Researcher: Two sequences frame this discussion. The first is the target, 3-hydroxyacyl-CoA dehydrogenase from Panagrolaimus, possibly just one domain of it: MKLVEVIKGQETSDEVYETLLEFCRKVGKSPVRCRDTHGFIVNRLLIPYLLESIRMFERGDASKEDIDTAMKLGTGHPMGPFELCDFIGLDTLKFVVDGWHQRFPEDARFEPSKSMDNLVKDGKMGRKSGEGYHSYFA
The second is the binder that serves as the first template, a nanobody of 118 residues: QVQLQESGGGLVQAGGSLRLSCAASGYLSSFEVVGWYRQAPGKEREFVAAINPSGSTYYADSVKGRFTISRDNAKNTVYLQMNSLKPEDTAVYYCAAADKDDKRKVYWGQGTQVTVSS

Backbone model:
């Protein structure tokens, strides 16, 4: 069953909102309620998590491979954070991070990553390009 | 069992052009991505360019604007057009492909030598 984040704006009546939620259930989706905030639920939580994983790597706290393994085995995530970055695409992630950083320049959680910026500059966008934080030719 | 065969290498003067070909024994649509790598003497193999089934292309910064990767699905062949060649482009060029269905299957060609004289 596929997740849908159903956004409630300030001008949306409760009746309209509940009708939308019921429609999502009838088409086989699993709706969750969310206010109109940047990144809603999944991206709002996931992007800072991915960036902090990258910052651990950039500081030398652990290898990309060990961070991926730890998160898969320790939390049951189907992908580790570097595998997920490469799956999403580093150009896509960079676009989101740059936009949030511009919008919230004082929030350290959205500081751009030097390693991600360098990979994107060098054409290494993740799985779709064969290279990212990992190599998909190795 | 997929095989990749590179061709089109050779000796060329600086400023010149070469077109490399990578012929696959199977369909290009069976790959998640096809790429070119190169290895100069005494150096590690490095990424040059990649193309995926959607037609999106990606380039290392050092070749951007000079090299163009393309494909011909009917011929199951990927090309690397190399223009404005420099002596630092001298290397063995390898074609590589990642299997779409089996993420652990990677195929490499045997390589083709490109030598750029000054």
């Amino acid at each position: 069953m596929k997740l849908v984040e159903v956004i409630k704006g300030q001008e949306t009546s409760d009746e309209v909102y509940e009708t939308l939620l019921e429609f999502c259930r009838k088409v086989g989706k699993s709706p969750v309620r969310c206010r109109d905030t940047h990144g809603f639920i999944v991206n709002r939580l996931l992007i800072p998590y991915l960036l902090e994983s990258i910052r651990m790597f950039e500081r030398g706290d652990a290898s990309k491979e060990d961070i991926d393994t730890a998160m898969k085995l320790g939390t049951g995530h189907p992908m580790g954070p570097f595998e997920l970055c490469d799956f999403i695409g580093l150009d896509t992630l960079k676009f989101v991070v740059d936009g949030w950083h511009q919008r919230f320049p004082e929030d350290a959680r959205f500081e751009p990553s030097k390693s991600m910026d360098n990979l994107v500059k060098d054409g290494k966008m993740g799985r779709k390009s064969g290279e990212g934080y990992h190599s998909y030719f190795a | 069992q997929v095989q990749l065969q590179e061709s089109g290498g050779g000796l060329v003067q600086a400023g010149g052009s070469l077109r490399l070909s990578c012929a696959a024994s199977g369909y290009l649509s069976s790959f998640e991505v096809v790429g070119w790598y190169r290895q100069a003497p005494g150096k590690e193999r490095e990424f040059v360019a990649a193309i995926n089934p959607s037609g999106s292309t990606y380039y290392a910064d050092s070749v951007k604007g000079r090299f163009t990767i393309s494909r011909d699905n009917a011929k199951n062949t990927v090309y690397l057009q190399m223009n404005s060649l420099k002596p630092e482009d001298t290397a063995v060029y390898y074609c590589a492909a990642a299997d779409k269905d089996d993420k652990r299957k990677v195929y490499w060609g045997q390589g083709t030598q490109v030598t750029v004289s000054s």
Where does the one sit on the other?

Modeller: In the model, the nanobody covers a patch running from Val120 to Phe137 of the target, part helix and part loop. It is rich in positive charge (Lys121, Lys124, Arg127, Lys128) and ends in an aromatic pair, Tyr136 and Phe137. The binder's CDR1 places Glu32 in a salt bridge with target Arg127, and Val33 against Ser129, Gly130 and Phe137. In CDR2, Asn52 and Tyr58 hold the 123–129 stretch. In CDR3, Ala96, Ala98 and Val106 gather around Phe137. Framework residues add more, including a salt bridge from Asp61 to Lys121. Residues are numbered sequentially along each chain, not by an antibody scheme. Structures and outcomes alike are calculated here; none has been measured.

Researcher: The first candidate changes CDR3. Which direction does binding move with Ala98Tyr?

Modeller: Sharply downward, by prediction. Ala98 is a small side chain resting on target Phe137. With Tyr98 the model no longer settles on a trustworthy placement, so there are no new contacts to read. A likely reason is size: tyrosine is far bulkier than alanine, and this spot may lack the room. The template stays as it was.

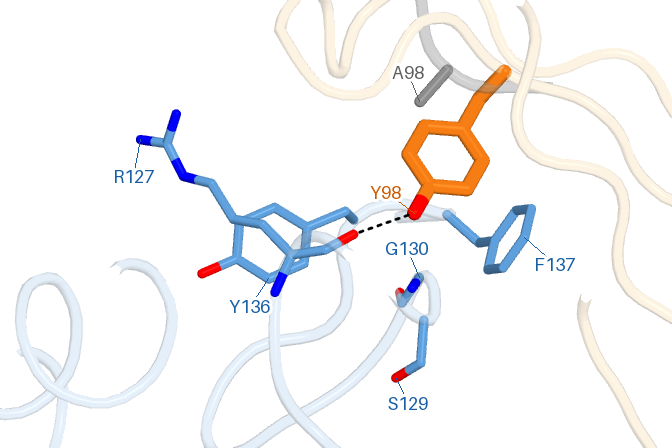
Ala98Tyr in close-up, with the old side chain in gray, the new one in orange and target residues Arg127, Ser129, Gly130, Tyr136 and Phe137 in blue. In every panel, a dashed line is a polar contact in that particular model; the text follows the consensus of the predictions, so the two can differ.

Researcher: Next, CDR2. Does Tyr58His improve binding, or is it a liability?

Modeller: It's a serious liability in the predictions. Tyr58 lies across target residues Gly123, Met125, Lys128 and Ser129, one of the broadest contacts in the interface. With His58 the complex has no reliable modelled arrangement. Histidine is also aromatic, but smaller and more polar, so it probably covers this surface less well. The template keeps Tyr58.

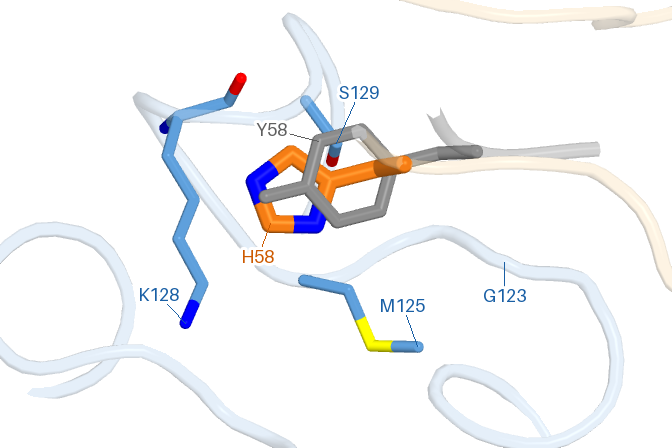
Tyr58His in close-up, with target residues Gly123, Met125, Lys128 and Ser129.

Researcher: Same position, a greasy side chain this time. Would Tyr58Leu make the binder better?

Modeller: Probably not; it looks much worse in the model. The wide contact of Tyr58 is again at stake, and again no dependable pose emerges with the replacement. Leucine is hydrophobic but has neither the aromatic ring nor the hydroxyl, which suggests that greasiness alone can't stand in for tyrosine here. The template is unchanged.

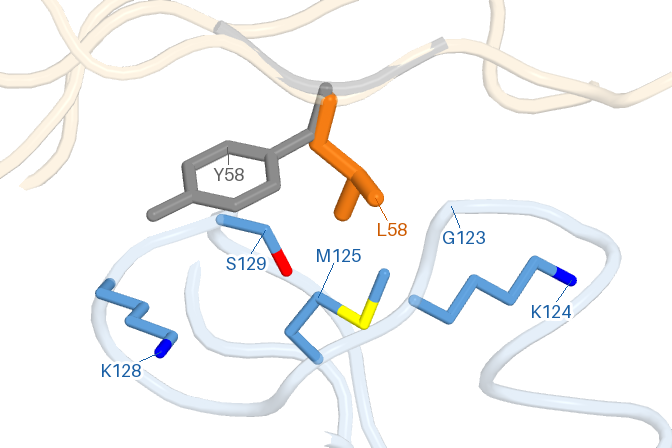
Tyr58Leu in close-up, with Leu58 laid onto the earlier design's pose near target residues Gly123, Lys124, Met125, Lys128 and Ser129.

Researcher: Back to CDR1. I'm curious whether Gly35Arg leaves the target bound more firmly than the template does.

Modeller: No, far less firmly, as predicted. Gly35 has no side chain and only grazes target Phe137. Arg35 leaves the model without a placement it can stand behind. The likely trouble is a long, charged side chain where there was none, close to an aromatic residue. The template still carries Gly35.

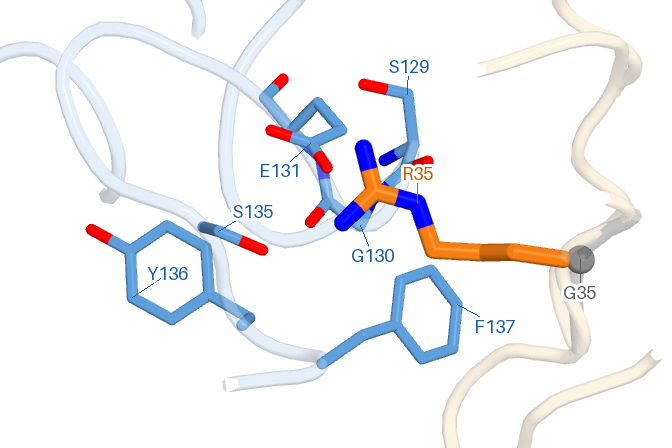
Gly35Arg in close-up, with Arg35 laid onto the earlier design's pose near target residues Ser129, Gly130, Glu131, Ser135, Tyr136 and Phe137.

Researcher: A very small change now, in CDR3. Would Ala96Gly likely compromise the hold of the binder on the target?

Modeller: Yes, the predicted hold suffers badly. Ala96 sits against target Phe137, and Gly96 gives no pose worth reading. The edit removes a single methyl group, so the loss may reflect missing hydrophobic contact, or the extra flexibility glycine gives a loop. The predictions don't separate the two. Ala96 stays in the template.

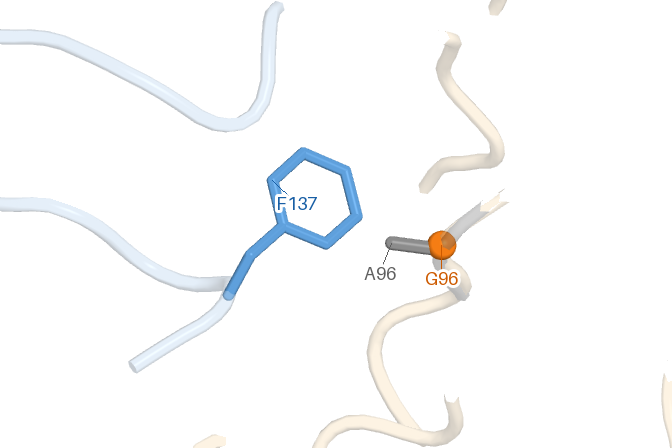
Ala96Gly in close-up, with Gly96 laid onto the earlier design's pose near target Phe137.

Researcher: Position 35 again, with the opposite charge. Which direction does binding move with Gly35Asp?

Modeller: Steeply downward, the model says. Gly35 makes only that slight contact with target Phe137, and Asp35, like Arg35, yields no settled complex. Since both charges fail, the sign of the charge is unlikely to be the issue; adding a charged side chain of any kind may be. The template holds on to Gly35.

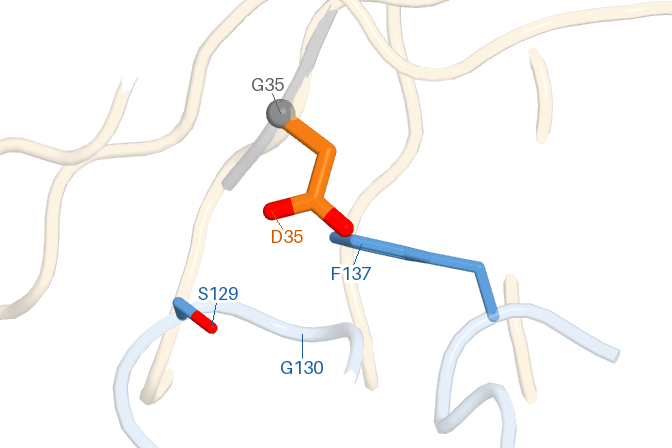
Gly35Asp in close-up, with Asp35 laid onto the earlier design's pose near target residues Ser129, Gly130 and Phe137.

Researcher: Position 98 returns with an aliphatic side chain. Does Ala98Ile improve binding, or is it a liability?

Modeller: It improves predicted binding, and Ile98 joins the template. Where Ala98 touched only target Phe137, Ile98 reaches both Tyr136 and Phe137. The gain probably comes from that added hydrophobic contact. It arrives despite a loss elsewhere: binder Glu32 no longer forms its salt bridge with target Arg127.

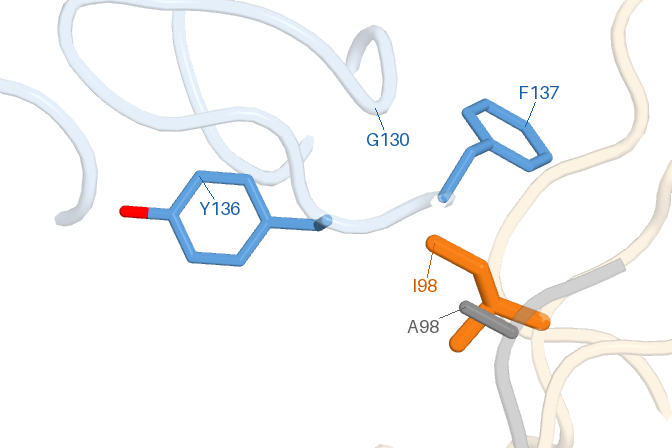
Ala98Ile in close-up, with target residues Gly130, Tyr136 and Phe137.

Researcher: From the template with Ile98, then, would Val106Leu make the binder better?

Modeller: Probably not; it looks far worse in the predictions. Val106, also in CDR3, rests on target Phe137. Leu106 leaves no convincing pose. Leucine is just as hydrophobic in kind but slightly larger, so the space around Phe137 may be tight at this point. Val106 remains.

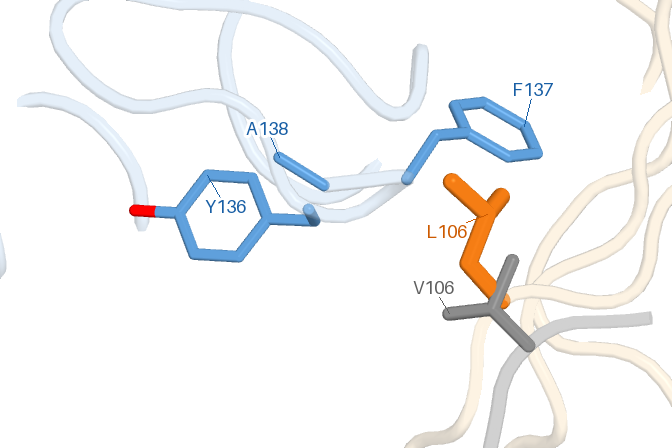
Val106Leu in close-up, with Leu106 laid onto the earlier design's pose near target residues Tyr136, Phe137 and Ala138.

Researcher: Glu32 lost its partner when Ile98 came in. Does Glu32Tyr leave the target bound more firmly than the template does?

Modeller: Yes, more firmly, according to the model, and Tyr32 is carried forward alongside Ile98. In the template Glu32 had no steady contact with the target; Tyr32 now packs against target Arg127. An aromatic ring can stack favorably on arginine, which may be why it helps. The cost is that neighboring Val33 gives up its contact with target Ser129.

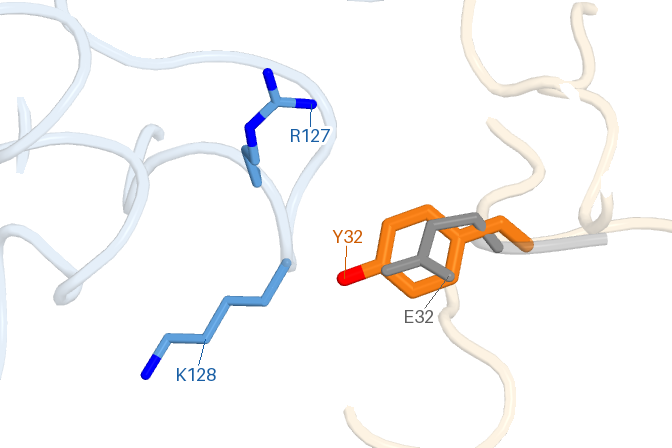
Glu32Tyr in close-up, with target residues Arg127 and Lys128.

Researcher: How exacting is position 98? Would Ile98Leu likely compromise the hold of the binder on the target?

Modeller: Yes, it likely weakens the hold, plainly though not drastically. Leu98 still packs on target Tyr136 and Phe137, just as Ile98 does, so the listed contacts don't account for the drop. The two side chains have the same atoms but branch differently, and that difference in shape may matter. Ile98 stays.

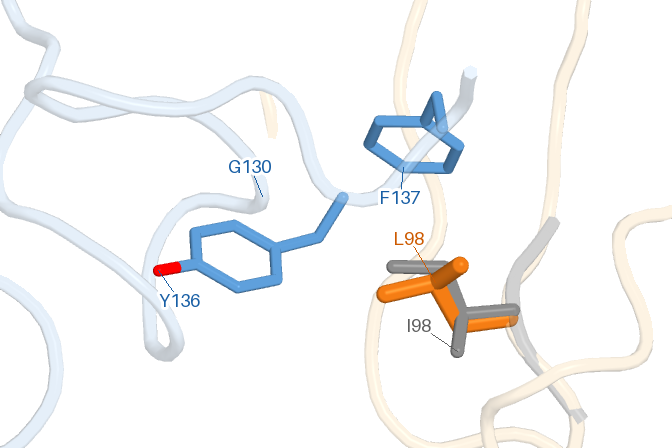
Ile98Leu in close-up, with target residues Gly130, Tyr136 and Phe137.

Researcher: Now position 52 in CDR2. Which direction does binding move with Asn52Trp?

Modeller: Downward, and by a wide margin in the predictions. The side chain of Asn52 hydrogen-bonds to the backbone of target Lys128. Trp52 produces no pose to trust. Tryptophan is much larger and can't replace asparagine's amide, so both bulk and lost polarity could be to blame. The template keeps Asn52.

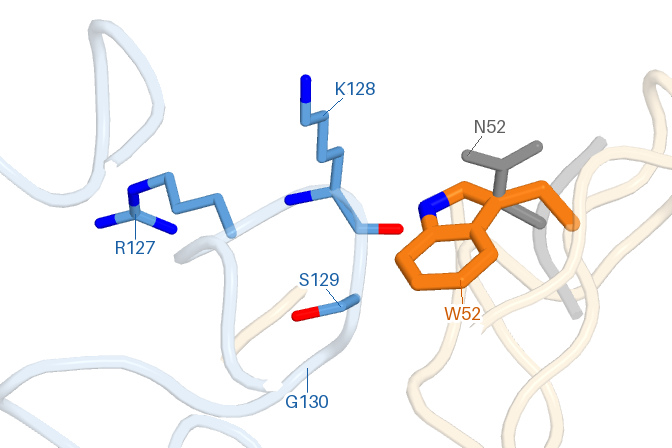
Asn52Trp in close-up, with Trp52 laid onto the earlier design's pose near target residues Arg127, Lys128, Ser129 and Gly130.

Researcher: Position 58 once more, with a small polar residue. Does Tyr58Ser improve binding, or is it a liability?

Modeller: It's a heavy liability, by prediction. This time the modelled contacts can be read. Ser58 hydrogen-bonds to the backbone of target Gly123 and touches that residue, but the packing on Met125, Lys128 and Ser129 is gone. Binder Asn52 also loses its hydrogen bond to the backbone of Lys128. Serine is probably too small to cover what tyrosine covers. Tyr58 stays.

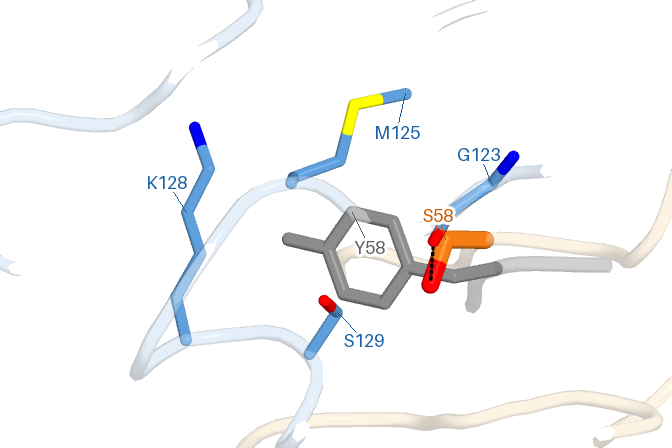
Tyr58Ser in close-up, with target residues Gly123, Met125, Lys128 and Ser129.

Researcher: Would Ile98Trp make the binder better?

Modeller: Probably not; the model puts it far below the template. Ile98 packs on target Tyr136 and Phe137, whereas Trp98 gives no credible arrangement. As with Tyr98 on the original template, a large aromatic side chain seems to be more than this spot can take. Ile98 is retained.

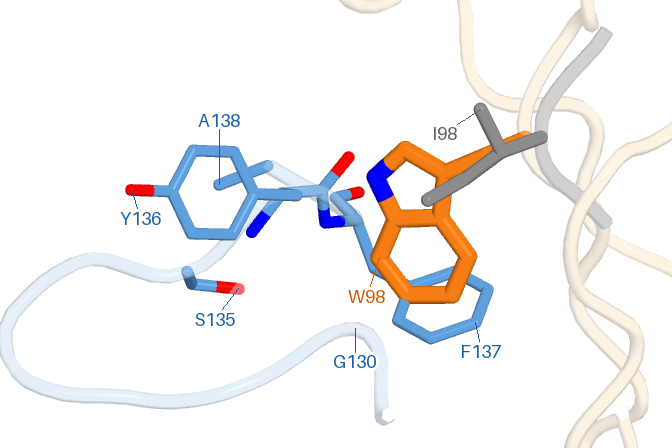
Ile98Trp in close-up, with Trp98 laid onto the earlier design's pose near target residues Gly130, Ser135, Tyr136, Phe137 and Ala138.

Researcher: Serine can hydrogen-bond too. Does Asn52Ser leave the target bound more firmly than the template does?

Modeller: No, much less firmly, as modelled. Asn52 supplies the side-chain hydrogen bond to the backbone of target Lys128; with Ser52 the complex can't be placed with confidence. Serine is polar but shorter, so it may not reach the same partner. Asn52 remains in the template.

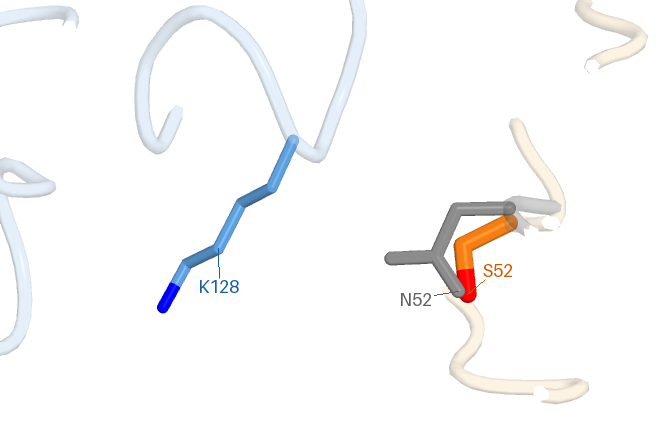
Asn52Ser in close-up, with Ser52 laid onto the earlier design's pose near target Lys128.

Researcher: And a longer relative? Would Asn52Gln likely compromise the hold of the binder on the target?

Modeller: Yes, severely, the predictions suggest. Gln52 packs on target Lys128 but no longer makes the hydrogen bond to its backbone. Glutamine carries the same amide as asparagine on a chain one carbon longer, so the length of the side chain appears to matter as well as its chemistry. The template is unaltered.

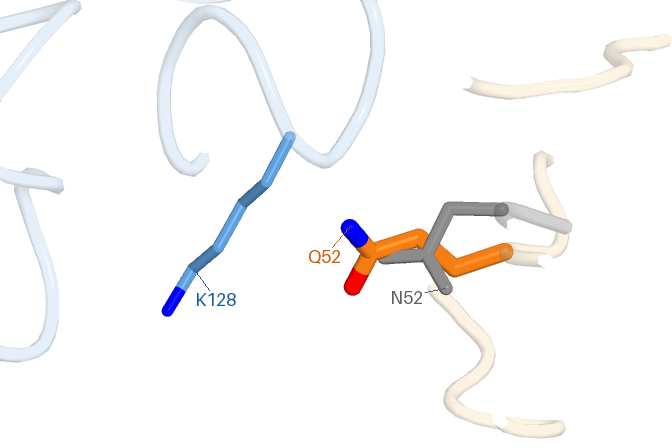
Asn52Gln in close-up, with target Lys128.

Researcher: Tyr58Leu failed on the original template, but Ile98 and Tyr32 are now in place. Which direction does binding move with Tyr58Leu here?

Modeller: Far downward again in the model. Tyr58 still spans target residues Gly123, Met125, Lys128 and Ser129, and Leu58 still gives no pose firm enough to interpret. The two carried edits don't rescue it, in keeping with a need for tyrosine's ring, its hydroxyl or both. Tyr58 stays.

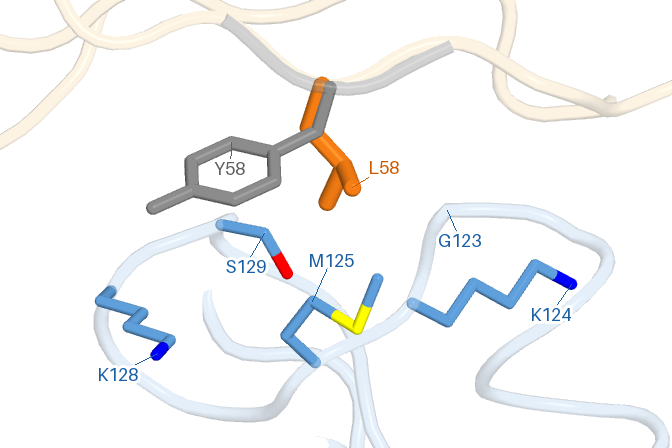
Tyr58Leu on the later template in close-up, with Leu58 laid onto the earlier design's pose near target residues Gly123, Lys124, Met125, Lys128 and Ser129.

Researcher: One CDR3 residue hasn't come up yet. Does Arg104Lys improve binding, or is it a liability?

Modeller: It improves binding, by prediction, and Lys104 enters the template. Yet neither Arg104 nor Lys104 has a steady contact with the target, so the contacts don't explain the gain. The edit keeps the positive charge, and any effect on the loop itself would be a guess.

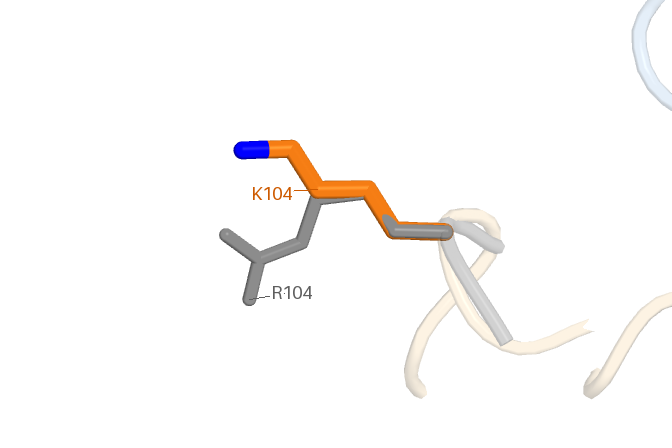
Arg104Lys in close-up, with no target residue near enough to be drawn.

Researcher: Which design stands as the overall best after that, and how does it compare with the start?

Modeller: It is the one carrying Ala98Ile, Glu32Tyr and Arg104Lys, and its predicted binding is far better than the start's. Its sequence reads: QVQLQESGGGLVQAGGSLRLSCAASGYLSSFYVVGWYRQAPGKEREFVAAINPSGSTYYADSVKGRFTISRDNAKNTVYLQMNSLKPEDTAVYYCAAIDKDDKKKVYWGQGTQVTVSS
The modelled interface is confident. Tyr32 packs on target Arg127 and Lys128, Val33 on Lys128 and Phe137, and Ile98 on Tyr136 and Phe137. The contacts of Asn52 and Tyr58 are intact.

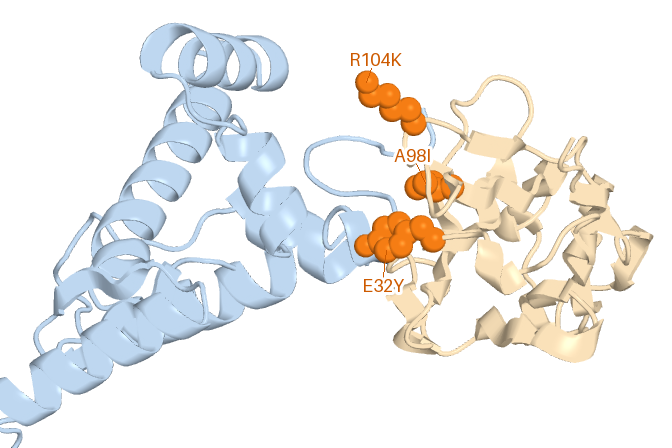
The whole final complex, with the target in pale blue, the binder in pale orange and the side chains that differ from the start as orange spheres.

Researcher: So what does this target want from a binder?

Modeller: Around target Phe137, the predictions favor compact hydrophobic side chains, each fitted to its place: alanine at 96, valine at 106, isoleucine at 98. At 98, alanine is workable, leucine falls short of isoleucine, and tyrosine and tryptophan are best avoided. Position 35 favors glycine; both charged replacements fail, and uncharged ones are untested.

Along the 123–129 stretch, they favor tyrosine at 58, since histidine, leucine and serine all lose heavily. At 52 they favor asparagine, whose side chain bonds to the backbone of Lys128; serine, glutamine and tryptophan all do badly. Near Arg127, an aromatic residue at 32 looks better than glutamate, at least once Ile98 is present.

The framework contacts were never varied, so their value is inferred from the model alone. They include Asp61 with Lys121, Tyr37 with Glu131, and Trp108 with Phe137, and keeping them seems prudent. Lysine at 104 is favored too, but without a contact to explain it, that is the lesson to generalize least.